# Side-chain changes in a minibinder for a bacterial nucleotidyl transferase domain

The starting design was a helical minibinder of 65 residues, directed against a bacterial nucleotidyl transferase domain-containing protein.

Starting design: MEKLSEADAAMISELARNYRSMSPSDKKKFKILLRNLIEQDMFLTDEAREQAEDVLADLSRILSQ

Target: MTTNSNNKLKAIILAAGVGSRIRPLTDNCPKSLLKIGDHTILEMMISNVMKCGINEVVFILGYLEDNIKEFMNENFPDLNVHFVTNEFYTETNTGYSLMLAEEFVKESSFIKFDADVVFDVEILKNLIASEYENCLCVDKNINLDAEEIKIIVNKNNHVIKASKDVNPKDAIGESIGIEKISNDTAKVLFLELNEMMKDKKNHQEYYEAGYERLIDKNVVFNTLDITGLKWIEIDTLDDFATAESIF

Predicted starting complex, target first:
């Protein structure tokens, strides 16, 4: 029994999306299984997760889920992995996908990953080591536009907005899609996500809308400044080319 | 598993005949594309796969400059 046995940190990986911007490469291979150099995006992510001592992983899958299940079973057979299917991945978004992880993590601290982010392991080490209970990784050295999740904080470094609708000039930076959530917050987050998804108009919301609902209820979210550490979100062939030069 | 559509295969074959005129940025992108298509075994014919392998090797040499 370890000293922290009741609050083991788990990983959630949101990997339900189609990856249509990289056709034809995603016609029969999920984006996470495309290679940067000699390694898949997923292999690089799982390597980082395991290096940081996280040994339980929950996947939220959709598009080409069997390919991901087969890859994990073949390459990481001893990792404690749970697969959850978002059967409505063409009709819903990442808020709905995160909700589906509830059974496995609702009373656990966890790190949530967007599956299409390649990152320096130091980002994850620093996030885990952070004393903040609920913490978003933020890059302040990015030219912001309409596509990024932009972050506004108050004077105490508490997150007050996390959305694509934030005016770029008001933002401190961009969320990279990697967050730590405490076990106490996980309990209330899944209650909120379930309530949110009772209204079908919310099925297209990102998971950050769930965080904002908790912020509106005085749950504190902080930021970890990861500026200067390597990371990239893979959406296009240009992103792949950049990732090969960085990693 | 699934192979390239005839339309995609024709487009890639045309790019493979003309890759030398691509910008350095487009050469890098085409290299990434070809490598992944070869790895996924997506070419309709052995001839197309062999062409892609030859182009990939040449792109790798050119871009290592």
């Amino acid at each position: 029994m370890t000293t922290n046995s009741n609050n083991k940190l788990k990983a959630i990986i949101l990997a339900a999306g189609v990856g249509s911007r990289i056709r034809p490469l995603t016609d029969n291979c999920p984006k996470s299984l495309l290679k940067i150099g000699d390694h898949t995006i997923l292999e690089m992510m799982i390597s980082n997760v395991m290096k940081c001592g996280i040994n339980e992983v929950v996947f939220i899958l959709g598009y080409l889920e069997d390919n991901i299940k087969e890859f994990m079973n073949e390459n990481f057979p001893d990792l404690n992995v749970h697969f959850v299917t978002n059967e409505f991945y063409t009709e819903t978004n990442t808020g709905y996908s995160l909700m589906l992880a509830e059974e496995f993590v609702k009373e656990s601290s966890f790190i949530k990953f967007d599956a299409d982010v390649v990152f320096d392991v130091e980002i994850l080490k620093n996030l885990i080591a952070s004393e903040y209970e609920n913490c978003l990784c933020v890059d302040k050295n990015i030219n912001l536009d309409a596509e990024e999740i932009k972050i506004i904080v108050n004077k105490n470094n508490h997150v007050i907005k996390a959305s694509k609708d934030v005016n770029p000039k008001d933002a401190i930076g961009e969320s990279i899609g990697i967050e730590k959530i405490s076990n106490d917050t996980a309990k209330v987050l899944f209650l909120e996500l379930n309530e949110m998804m009772k209204d079908k108009k919310n099925h297209q919301e990102y998971y950050e809308a769930g965080y904002e609902r908790l912020i509106d209820k005085n749950v504190v979210f902080n930021t970890l400044d990861i500026t200067g550490l390597k990371w990239i979100e893979i959406d296009t062939l240009d992103d792949f080319a950049t990732a090969e030069s960085i990693f | 598993m699934e192979k390239l559509s005839e339309a995609d295969a024709a487009m890639i074959s045309e790019l493979a005949r003309n890759y030398r005129s691509m910008s350095p940025s487009d050469k890098k992108k085409f290299k990434i594309l070809l490598r992944n298509l070869i790895e996924q075994d997506m070419f309709l014919t052995d001839e197309a796969r062999e062409q892609a392998e030859d182009v990939l090797a040449d792109l790798s040499r050119i871009l290592s400059q």

The binder lay with its second helix across two parts of the target. Its K29, I32 and R35 faced a helix spanning target L237 to E244, while its L33, N36, L37, E39 and Q40 met loops bearing target L25, C29 and K35. Its N-terminal tail reached target P24 and N28.

Nothing was measured in the laboratory: every structure and every effect on binding was computed. Each mutant was built from the best design so far, the incumbent, and compared with it.

## I32->R

Binder I32 rested against target L237, F240, A241 and E244. With arginine there, predicted affinity fell far below that of the starting design, which remained the incumbent. No reliable pose emerged. A long, charged side chain probably suited this largely hydrophobic patch poorly, despite the nearby glutamate.

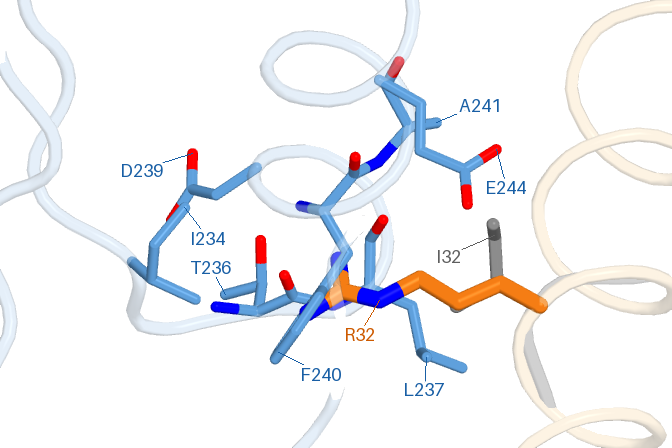
I32->R overlaid on the earlier pose near target L237, F240, A241 and E244, with the old side chain gray, the new one orange and target residues blue. Dashes in these pictures mark polar contacts in a single prediction; the text follows the consensus of the predictions, so the two can differ.

## N36->H

Binder N36 touched target L25 and hydrogen-bonded to the backbone of target K35. Carrying histidine, the binder was predicted to bind better, and this mutant became the incumbent. H36 kept both interactions and also reached target L34, although binder E39 no longer packed against target K35. The ring plausibly offered the leucines more surface while remaining polar enough for the hydrogen bond.

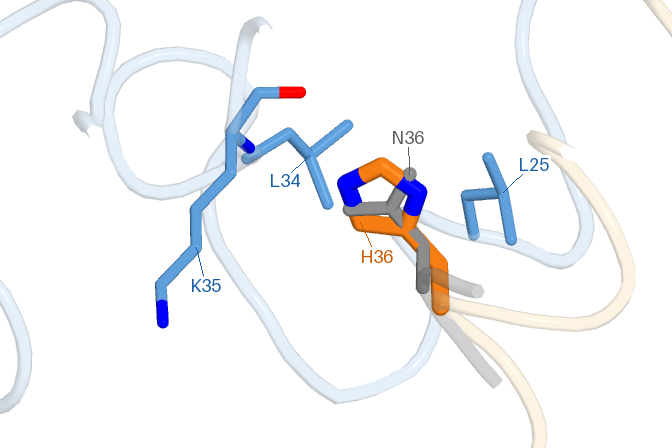
N36->H beside target L25, L34 and K35.

## K28->L

Binder K28 only grazed target A241 and S245. Leucine rendered the binder neither more nor less potent in the prediction and was not adopted. L28 settled against target A241, but this small nonpolar contact apparently added little.

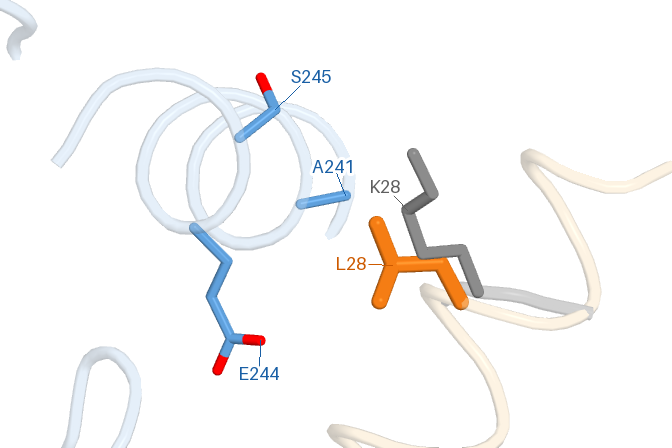
K28->L beside target A241, E244 and S245.

## K29->L + L33->Y

Binder K29 lay along target L237 and D238, forming a salt bridge with the latter, and binder L33 touched target L25. Predicted affinity dropped sharply with the pair, and the incumbent stood. The mutant could not be placed with confidence. Losing the salt bridge or burying a tyrosine hydroxyl could have been responsible, but the effects were not separable.

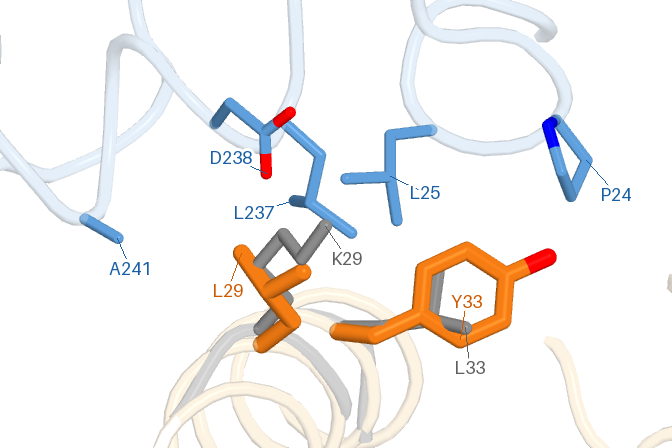
K29->L + L33->Y among target P24, L25, L237 and D238.

## K29->I

Here the lysine paired with target D238 was replaced on its own. Carrying isoleucine, the binder was severely impaired in modelled binding, and the change was discarded. I29 still touched target L237 and D238 but could form no salt bridge, and target L237 now met binder L33 instead of I32. Nonpolar contact alone seemed unable to replace the charge pair.

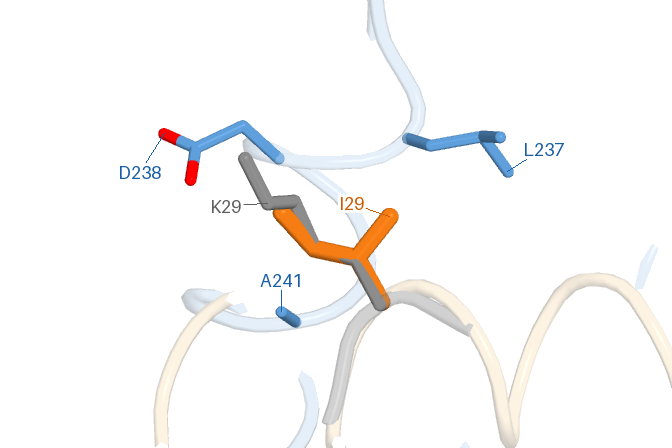
K29->I beside target L237, D238 and A241.

## E39->K

In the incumbent, binder E39 made only glancing contact with target K35. Lysine rendered the binder far less potent in the prediction, so glutamate stayed. No dependable pose was found. The new positive charge may have repelled target K35, which would make charge important even where contact was slight.

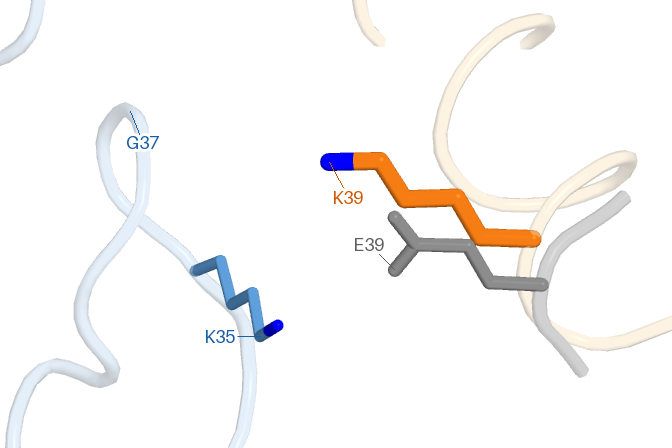
E39->K near target K35 and G37.

## K29->D

This change reversed the charge of the binder lysine lying against target L237 and D238. Predicted affinity was greatly diminished, and the incumbent was kept. The complex had no convincing arrangement, presumably because a carboxylate facing target D238 turned attraction into repulsion.

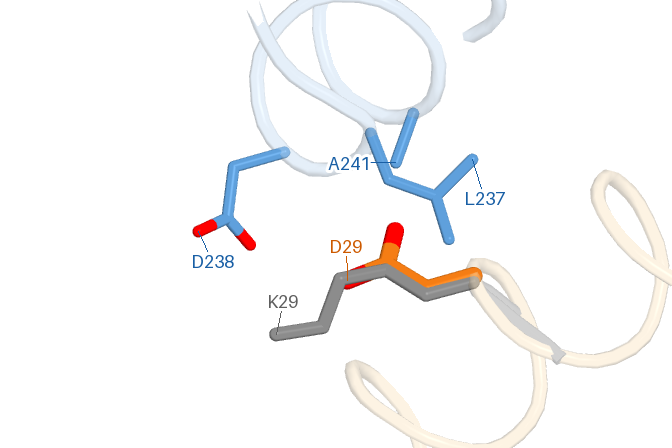
K29->D overlaid on the earlier pose near target L237, D238 and A241.

## I32->Q

Glutamine replaced the binder isoleucine seated on target L237, F240, A241 and E244. The mutant was expected to bind much more weakly and was dropped. As with arginine, the pose was uncertain. Since glutamine is neutral, the shared difficulty was probably a polar group on a surface that favored hydrocarbon.

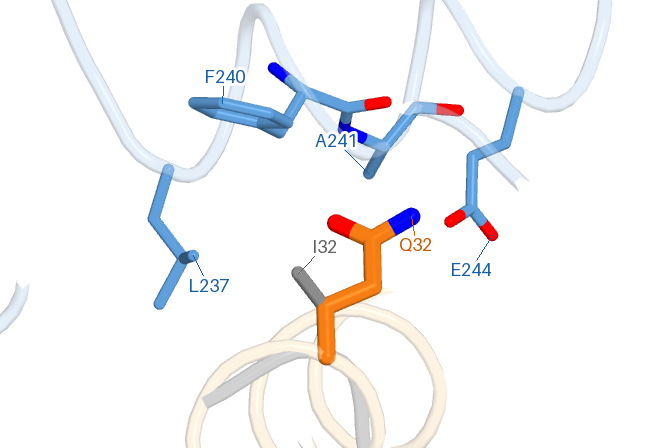
I32->Q overlaid on the earlier pose near target L237, F240, A241 and E244.

## L33->F

Binder L33 packed only against target L25. Phenylalanine made the binder more potent in the prediction and was carried forward. F33 touched target P24, L25 and L237, so the larger ring appeared to join the hydrophobic surfaces of the loop and the helix. The earlier loss with tyrosine was thus unlikely to reflect an intolerance of aromatic rings.

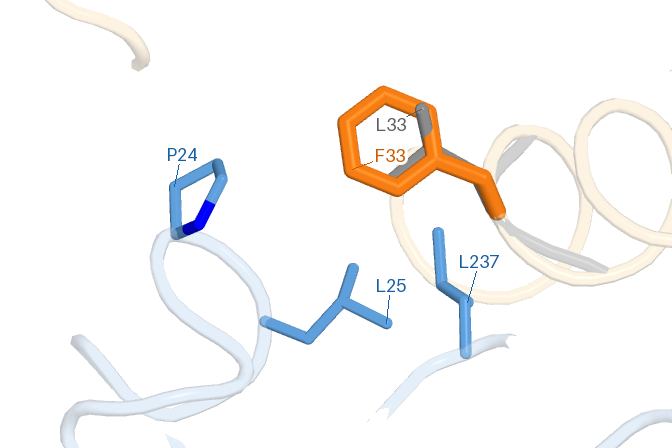
L33->F among target P24, L25 and L237.

## S25->R

Binder S25 had no persistent contact with the target. With arginine, predicted affinity rose above the incumbent's, and the mutant took its place. R25 formed a salt bridge with target D238 and hydrogen bonds to that residue's backbone and to target T242. Its length and positive charge probably let it engage polar groups beyond the reach of serine.

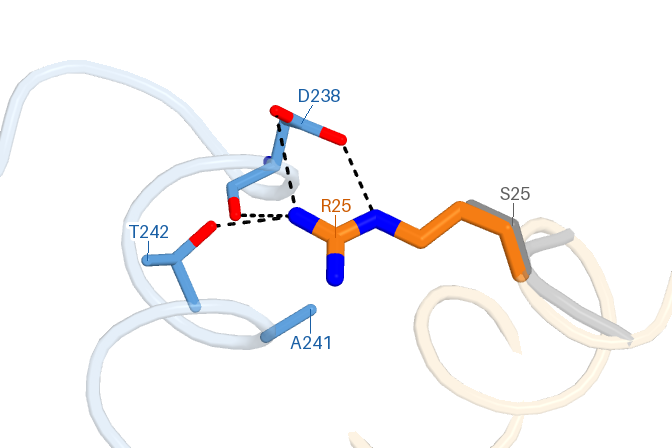
S25->R beside target D238, A241 and T242.

## M1->I + Q40->N

Binder M1 leaned on target N28, and binder Q40 hydrogen-bonded to the backbone of target L25. Carrying both changes, the binder was heavily impaired in computed binding, and neither was kept. I1 scarcely reached target N28, while N40 lost the hydrogen bond and merely brushed target N28 and C29. Asparagine was perhaps too short, though either change could have caused the loss.

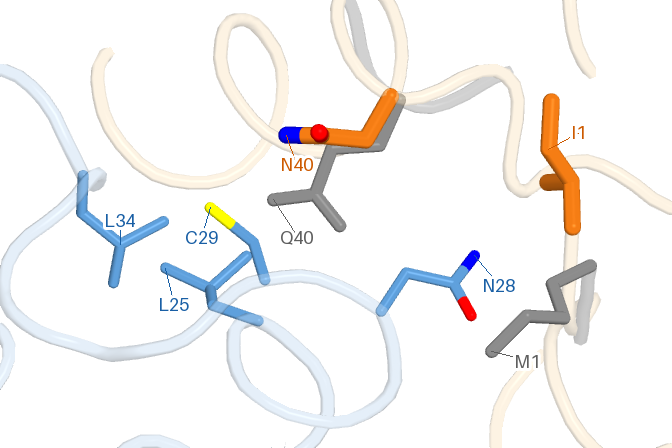
M1->I + Q40->N near target L25, N28, C29 and L34.

## I32->V

Valine removed a single carbon from the binder side chain covering target L237, F240, A241 and E244. This left the binder far less potent in the model, and isoleucine was retained. V32 reached only target L237 and F240. Binder K28 also lost its packing on target A241, and binder K29 its salt bridge. The site therefore seemed to need sufficient bulk as well as hydrophobicity to seat the helix.

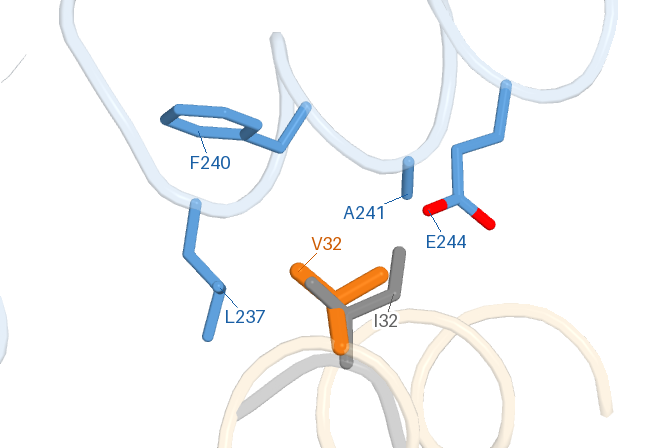
I32->V beside target L237, F240, A241 and E244.

## K28->Y + K29->R

By this stage binder K28 packed against target A241 and hydrogen-bonded to its backbone and to target S245, while binder K29 still paired with target D238. Predicted affinity declined steeply with the two changes, and the incumbent held. Y28 kept the packing without the hydrogen bonds, and R29 preserved the lysine's contacts, including the salt bridge. Either bulkier side chain may have fitted poorly, but the contacts did not clearly explain so large a loss.

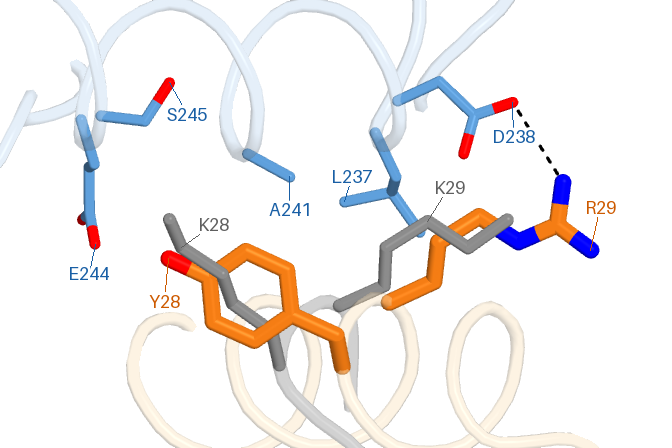
K28->Y + K29->R beside target L237, D238, A241 and S245.

## M1->Q + K28->L

Binder M1 touched target N28, and binder K28 was engaged with target A241 and S245. Carrying glutamine and leucine, the binder improved in predicted binding and became the incumbent. Q1 still lay against target N28, and L28 packed on target A241 without the lysine's hydrogen bonds, which were evidently dispensable. The contacts did not account for the gain. Leucine alone had been neutral in an earlier background, so neither change could be given the credit.

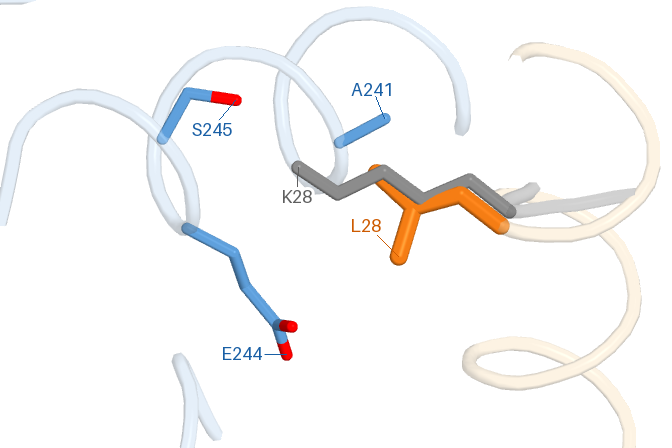
K28->L beside target A241, E244 and S245.

## Q1->M + R25->S

These changes restored two starting residues, replacing binder Q1, against target N28, and binder R25, against target D238, A241 and T242. They rendered the binder less potent in the prediction and were not adopted. M1 kept the contact with target N28, whereas S25 made no lasting contact. Removing the arginine was the likelier cause, given its earlier benefit alone, although position 1 may have contributed.

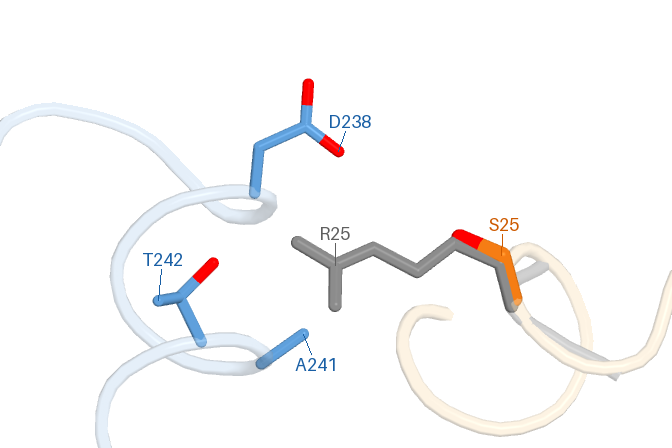
R25->S beside target D238, A241 and T242.

## Q40->K

Binder Q40 hydrogen-bonded to the backbone of target L25. With lysine, predicted affinity fell well short of the incumbent's, and glutamine stayed. K40 lay against target C29 without that bond. Elsewhere, binder M42 left target P24, binder E2 packed on target N28, and binder D8 approached the like-charged target D27. Both replacements at position 40 had lost the backbone bond, suggesting that it required glutamine's combination of length and amide group.

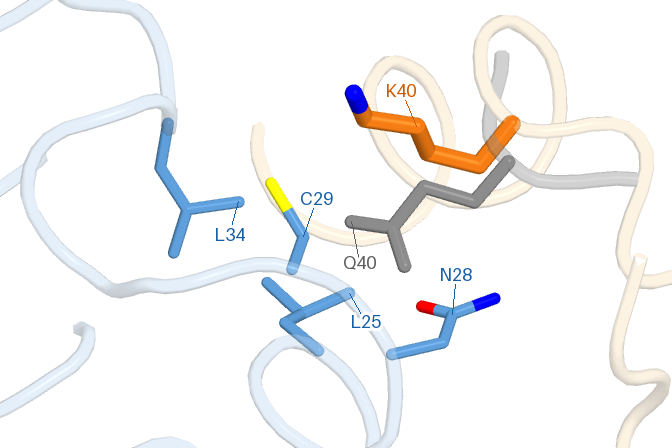
Q40->K near target L25, N28, C29 and L34.

## L56->H

Binder L56, in the third helix, had no regular contact with the target. Carrying histidine, the binder was essentially unchanged in predicted binding, and the incumbent remained. H56 also stayed clear of the target, which probably explained the tolerance. Binder D8 gained a salt bridge with target R23, and binder R35 a hydrogen bond to the backbone of target K35, without evident benefit.

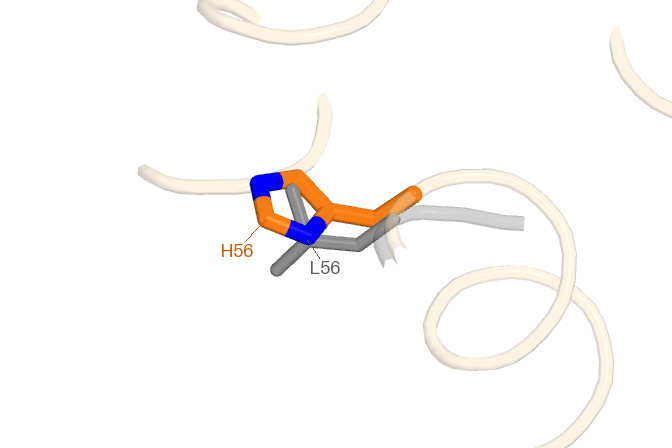
L56->H, with no target residue close enough to be drawn.

## E2->I + D26->E

Binder E2 made a backbone hydrogen bond to target N28, and binder D26 had no stable target contact. The pair left predicted potency about where it had been and was not carried forward. I2 kept the bond and added packing against target D27, while E26 remained unengaged. A backbone interaction can survive a side-chain replacement, which may be why little changed.

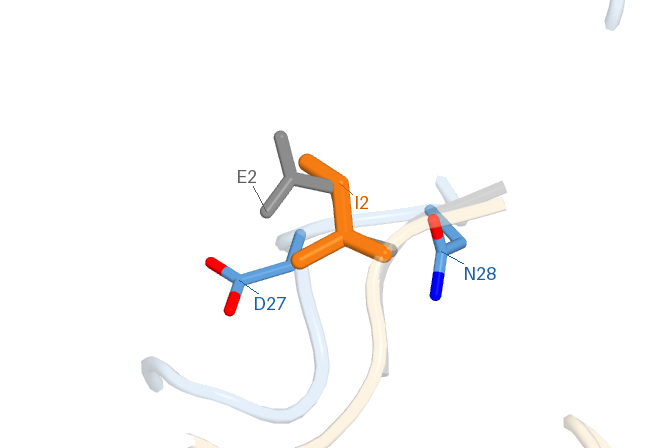
E2->I beside target D27 and N28.

## The resulting design

The best design overall carried M1->Q + S25->R + K28->L + L33->F + N36->H. It was predicted to bind far better than the starting design, with a confidently modelled interface.

Final design: QEKLSEADAAMISELARNYRSMSPRDKLKFKIFLRHLIEQDMFLTDEAREQAEDVLADLSRILSQ

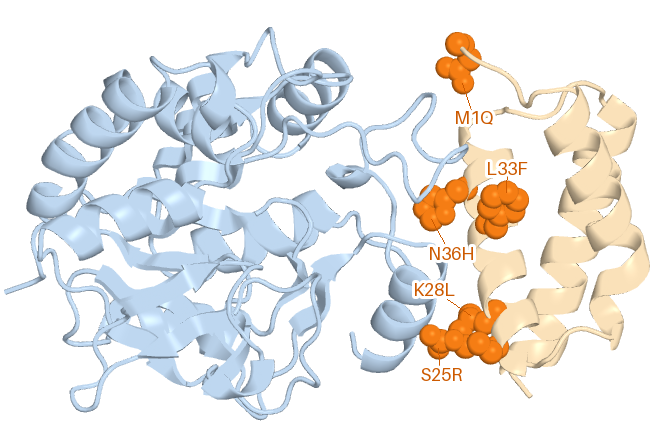
The final complex, with the target pale blue, the binder pale orange and side chains that differ from the start as orange spheres.

## What the target wants from a binder

The predictions favored a helix with a hydrophobic center. Binder position 32 did best with isoleucine against target L237, F240 and A241, and position 33 with phenylalanine spanning target P24, L25 and L237. At one end of this center, they favored positive charge around target D238, supplied by binder R25 and K29. At the other, they favored binder H36 and Q40, which hydrogen-bonded to the loop backbone at target K35 and L25, respectively.

Binder L37 on target L25, and binder R35 paired with target E244, also belonged to the interface but were never varied. Binder position 28 accepted lysine or leucine, and positions 2, 26 and 56 tolerated the changes tried.

The predictions argued against a polar or smaller side chain at binder position 32, a nonpolar or acidic one at 29, and lysine at 39 or 40. Tyrosine at 28 or 33, arginine at 29, isoleucine at 1 and asparagine at 40 appeared only in unfavorable pairs, so they warrant caution, although their individual effects remained unresolved.